The target is a bacterial PatA-like N-terminal domain-containing protein.

Target sequence: MDFGGELSIVDPSTIFQIFNMSRLTGELKFIRHDNVASFFFKEGELIYATVDTRSKKIGQFLIEEGHITQQQLDEILHEYLSQDSKQRIGNLLIKHGYLDYDTLVDTIQEQMKEVVYDVLSWQEGRFVFFNNILPSDEDILLDIKLDHLILEGLKRLDETARDEK

Starting minibinder sequence: MTEAERSFYDAFYLALKFFRKNAGGKISPEDIEMHEKFAASMNPEAGRLYLLALERVIEEGKQ

The structures and binding effects described here, however plausible, are computed predictions rather than measurements.

## Position 43

Q: The binder's loop residue Asn43 hydrogen-bonds to the backbone of target Ile9. Is the asparagine 43 to aspartate variant predicted to bind less well than the starting sequence?

A: Yes, less well, so the start remains the parent sequence. The variant has no reliably modelled position on the target. A likely reason is that aspartate cannot donate a hydrogen bond as asparagine can.

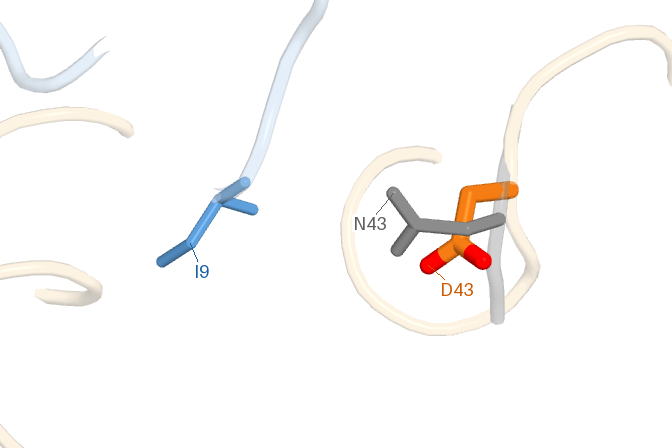
Asparagine 43 to aspartate near target Ile9, with the old side chain gray, the new one orange and target residues blue. The close-ups each come from a single predicted structure, whose polar contacts are dashed; only those that persist from model to model count as bonds in the text.

## Position 7

Q: Binder Ser7, in helix 1, hydrogen-bonds to the backbone of target Gly4. Would you estimate that serine 7 to glutamate strengthens, weakens or preserves binding?

A: It greatly strengthens predicted binding, and Glu7 joins the parent sequence. The longer side chain lies against target Gly4 and Gly5 and forms a salt bridge with target Arg126. That charge pairing probably drives the gain.

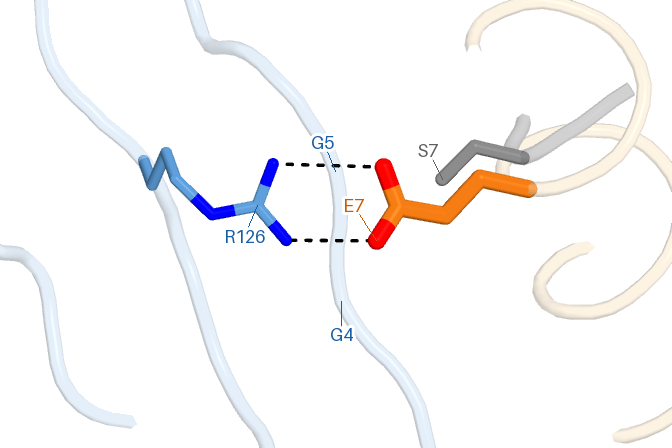
Serine 7 to glutamate, with target Gly4, Gly5 and Arg126.

## Position 7

Q: Suppose glutamate 7 to tryptophan replaces the binder's partner for target Arg126. What happens to binding?

A: Predicted binding decreases sharply, and Glu7 stays. No trustworthy bound arrangement emerges. Tryptophan cannot form the salt bridge, and its bulk may also be hard to accommodate.

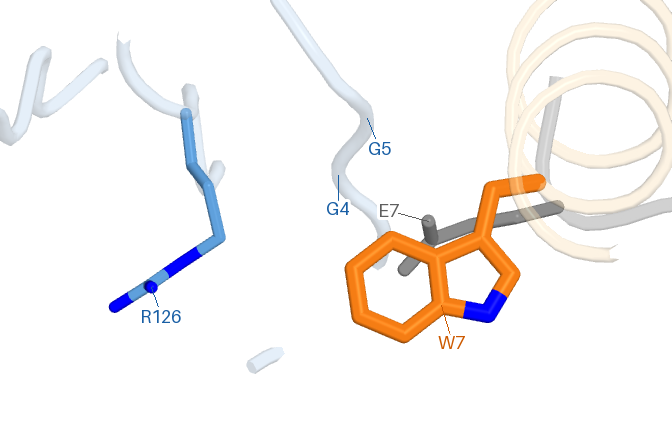
Glutamate 7 to tryptophan, with target Gly4, Gly5 and Arg126.

## Positions 7 and 50

Q: Binder Glu7 pairs with target Arg126, while binder Tyr50, in helix 3, grazes target Ile18 and Met21. Does a variant combining glutamate 7 to aspartate and tyrosine 50 to phenylalanine bind less well than the parent sequence?

A: Yes, far less well in the prediction, so neither change is kept. Asp7 only brushes target Gly4, and Phe50 makes no consistent contact. Aspartate keeps the charge but seems too short to reach the arginine, though losing the tyrosine hydroxyl may also contribute.

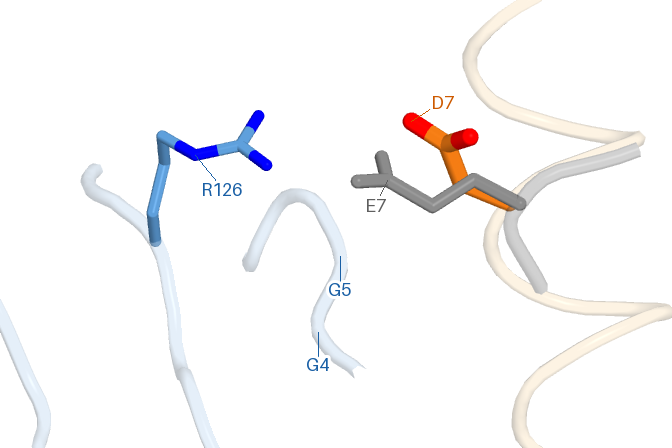
Glutamate 7 to aspartate, with target Gly4, Gly5 and Arg126.

## Position 15

Q: Binder Ala15, in helix 1, makes a backbone hydrogen bond with target Ser22. Is alanine 15 to histidine expected to strengthen, weaken or preserve binding?

A: It greatly weakens computed binding, and Ala15 remains. The variant cannot be placed with confidence. Because the backbone lies so near the target here, a histidine ring may not fit.

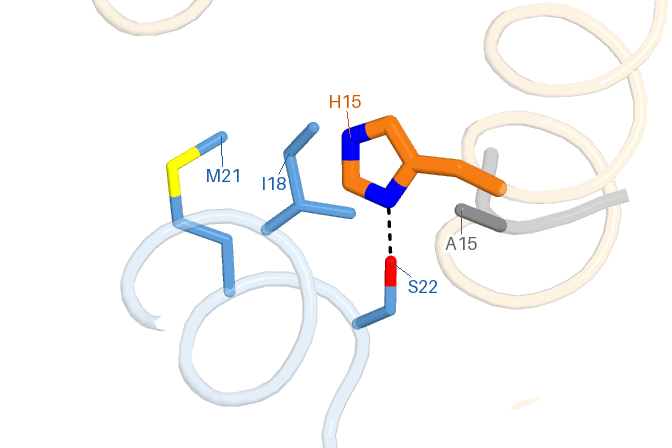
Alanine 15 to histidine, with target Ile18, Met21 and Ser22.

## Position 14

Q: Binder Leu14, in helix 1, rests against Phe3 on a target strand. What happens to binding with leucine 14 to methionine?

A: Predicted binding increases, and Met14 is carried forward. It touches the same Phe3, so the contacts alone do not explain the gain. Its flexible, unbranched chain may fit the aromatic ring more closely.

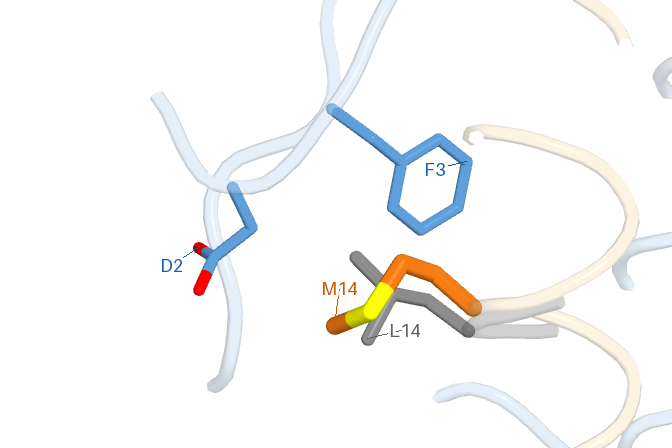
Leucine 14 to methionine, with target Asp2 and Phe3.

## Position 11

Q: Binder Ala11, one helical turn away, also touches target Phe3. Does the alanine 11 to valine variant bind less well than the parent sequence?

A: Yes, it is predicted to bind far less well and is dropped. Val11 meets target Phe127 instead, while binder Phe8 loses contact with target Gly5, Glu6 and Phe127. The added bulk appears to displace a well-seated neighbor.

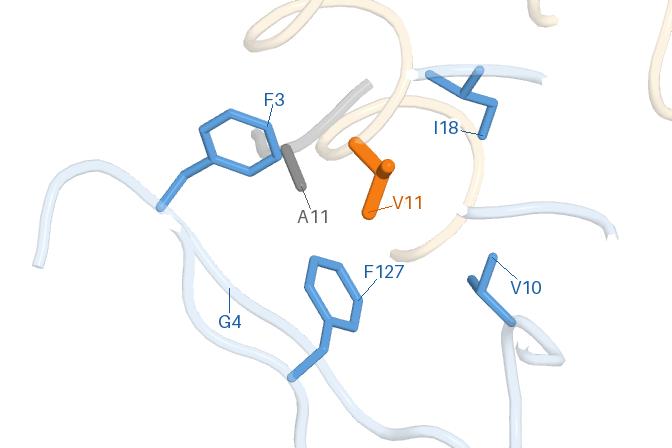
Alanine 11 to valine, with target residues including Phe3 and Phe127.

## Position 18

Q: Binder Phe18, in helix 1, contacts target Phe3, Leu24 and Asn131. What is your best estimate for phenylalanine 18 to leucine: stronger, weaker or unchanged binding?

A: Much weaker, by this prediction, so Phe18 stays. Leu18 touches only target Leu24. It remains hydrophobic, but apparently lacks the ring's reach and offers nothing in its place.

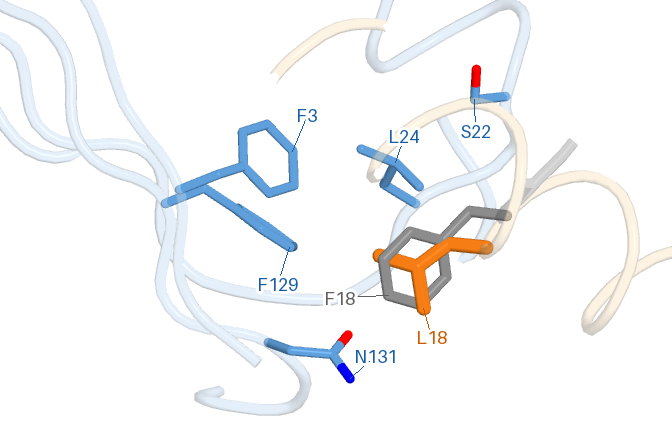
Phenylalanine 18 to leucine, with target residues including Phe3, Leu24 and Asn131.

## Position 38

Q: Binder Phe38, in helix 2, lies against Gln17, Ile18 and Met21 on a target helix. If phenylalanine 38 to methionine is introduced, what happens to binding?

A: Modelled binding falls steeply, and the change is discarded. Met38 touches the same residues, and binder Met42 gains contact with target Ile18, so the contacts leave the drop unexplained. A broad, rigid ring may cover this surface better.

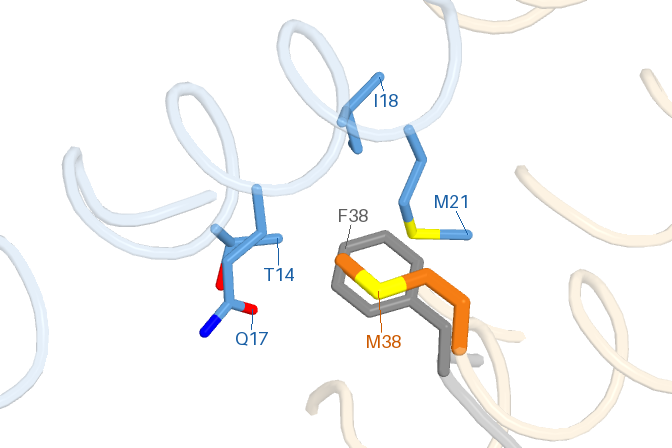
Phenylalanine 38 to methionine, with target Thr14, Gln17, Ile18 and Met21.

## Positions 10 and 43

Q: Binder Asp10, in helix 1, has no lasting target contact, and binder Asn43 bonds to the backbone of target Ile9. With aspartate 10 to phenylalanine and asparagine 43 to lysine, does the variant bind less well than the parent sequence?

A: No, it is predicted to bind better, and both changes are kept. Phe10 joins the side chains around target Phe3, while Lys43 hydrogen-bonds to the backbone of target Ser8. The aromatic contact, the new bond or both could account for the gain.

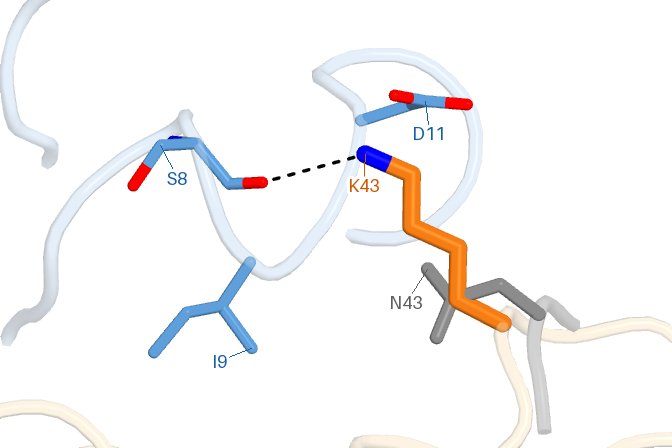
Asparagine 43 to lysine, with target Ser8, Ile9 and Asp11.

## Position 38

Q: Binder Phe38 now covers target Thr14, Gln17, Ile18 and Met21. Would phenylalanine 38 to valine strengthen, weaken or preserve binding?

A: It weakens predicted binding severely, and Phe38 is retained. Val38 reaches only target Met21, suggesting it is too small for this patch. Elsewhere, binder Glu7 gains contact with target Gly4, and binder Phe18 loses target Asn131.

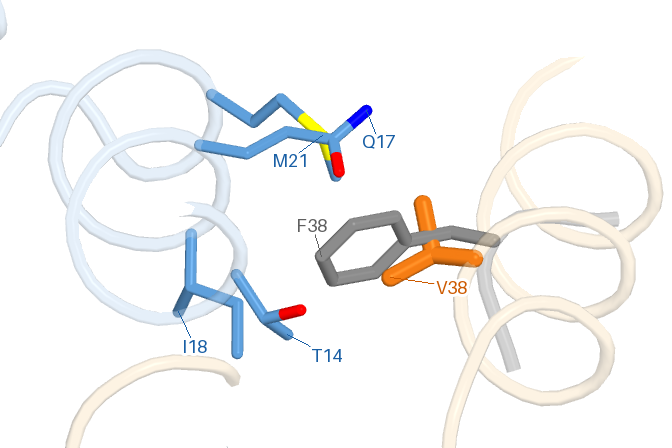
Phenylalanine 38 to valine, with target Thr14, Gln17, Ile18 and Met21.

## Position 12

Q: Binder Phe12, in helix 1, sits against target Val10 and Ile18. What does phenylalanine 12 to valine do to binding?

A: Predicted binding roughly stays put, and the parent sequence is unchanged. Val12 only skims target Ile18, and binder Phe8 loses several contacts. New contacts from binder Ala4 to target Glu6 and binder Ala11 to target Phe127 may compensate.

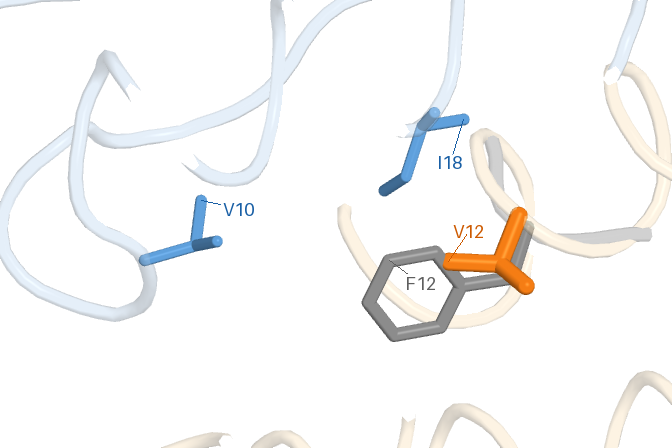
Phenylalanine 12 to valine, with target Val10 and Ile18.

## Positions 11 and 46

Q: Binder Ala11 touches target Phe3, and binder Ala46, in helix 3, grazes target Ile9 and Val10. Does a variant with alanine 11 to isoleucine and alanine 46 to arginine bind less well than the parent sequence?

A: No, about as well in the prediction, and neither change is adopted. The binder shifts, with Ile11 meeting target Val10, Ile15 and Phe127, and Arg46 brushing target Asp11 and Thr14. Binder Glu7 trades its salt bridge for contacts with target Glu6 and Ile9, and binder Phe8 loses some packing. Gains and losses seem to cancel.

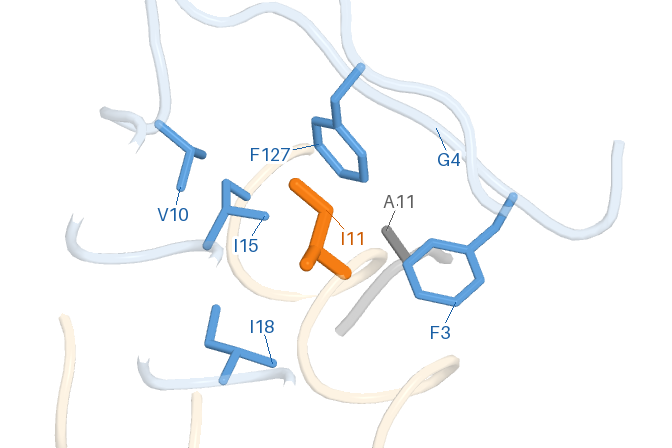
Alanine 11 to isoleucine, with target residues including Phe3, Val10, Ile15 and Phe127.

## Positions 15 and 18

Q: Binder Ala15 bonds to target Ser22, and binder Phe18 contacts target Leu24 and Asn131. Would alanine 15 to valine plus phenylalanine 18 to serine strengthen, weaken or preserve binding?

A: The pair weakens computed binding and is not kept. Val15 contacts target Phe3, Ile18 and Ser22, while Ser18 touches target Leu24 and bonds to the Ser22 backbone. Binder Phe19 gains target Met21, but binder Phe12 loses target Val10. Crowding by valine or loss of the ring could be responsible.

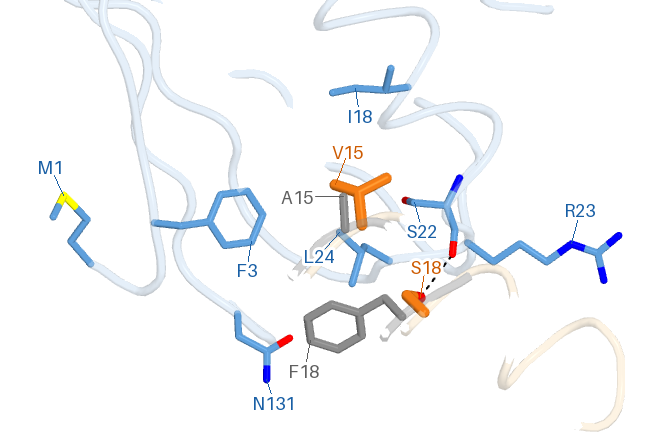
Alanine 15 to valine and phenylalanine 18 to serine, with target residues including Phe3, Ser22 and Leu24.

## Position 38

Q: Suppose phenylalanine 38 to aspartate replaces the binder's ring over target Thr14, Gln17, Ile18 and Met21. What happens to binding?

A: Predicted binding decreases greatly, so Phe38 stays. The modelled complex is too uncertain to assign contacts. Burying a charge against this largely nonpolar patch is probably costly.

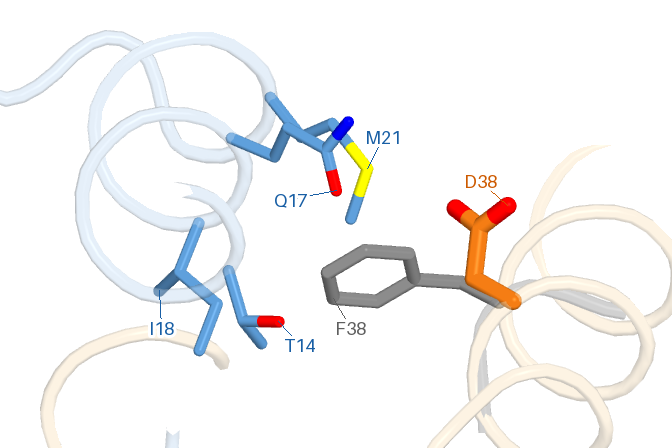
Phenylalanine 38 to aspartate, overlaid on the parent's pose, with target Thr14, Gln17, Ile18 and Met21.

## Position 18

Q: Binder Phe18 rests against target Leu24 and Asn131. Does the phenylalanine 18 to asparagine variant bind less well than the parent sequence?

A: No, it is predicted to bind about as well, and the parent sequence stands. Asn18 touches target Leu24 and hydrogen-bonds to the backbones of target Ser22 and Arg23, although binder Asn22 loses its own bond to Arg23. These polar contacts, unavailable to leucine, may make up for the ring.

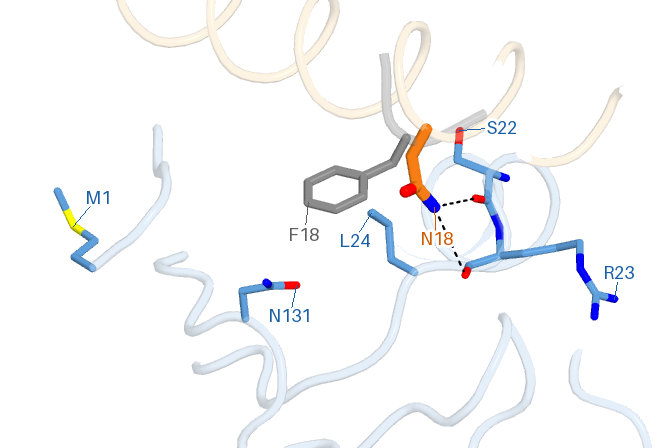
Phenylalanine 18 to asparagine, with target residues including Ser22, Arg23 and Leu24.

## What this target wants

The best design carries serine 7 to glutamate, aspartate 10 to phenylalanine, leucine 14 to methionine and asparagine 43 to lysine. It is predicted to bind far better than the start, with a confidently modelled interface.

Final sequence: MTEAEREFYFAFYMALKFFRKNAGGKISPEDIEMHEKFAASMKPEAGRLYLLALERVIEEGKQ

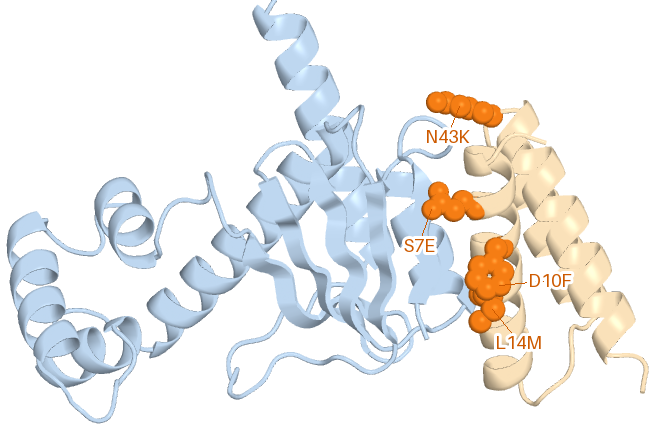
The final complex, with the target pale blue, the binder pale orange and side chains that differ from the start as orange spheres.

Along the target's strands, the predictions favor glutamate at binder position 7, long enough to pair with target Arg126. They also favor nonpolar side chains around target Phe3: Met14, a small Ala11 that leaves room for binder Phe8, and possibly Phe10, which is tested only alongside Lys43.

Against the target's helix, they favor a broad ring at binder position 38 and a small residue at 15, while 12 tolerates valine. Beside the target's loops, binder position 18 accepts phenylalanine or a hydrogen-bonding asparagine, and 43 appears to suit a hydrogen-bond donor.

The predictions argue against tryptophan and probably aspartate at binder position 7, valine at 11, histidine at 15, leucine at 18, aspartate at 43, and methionine, valine or aspartate at 38.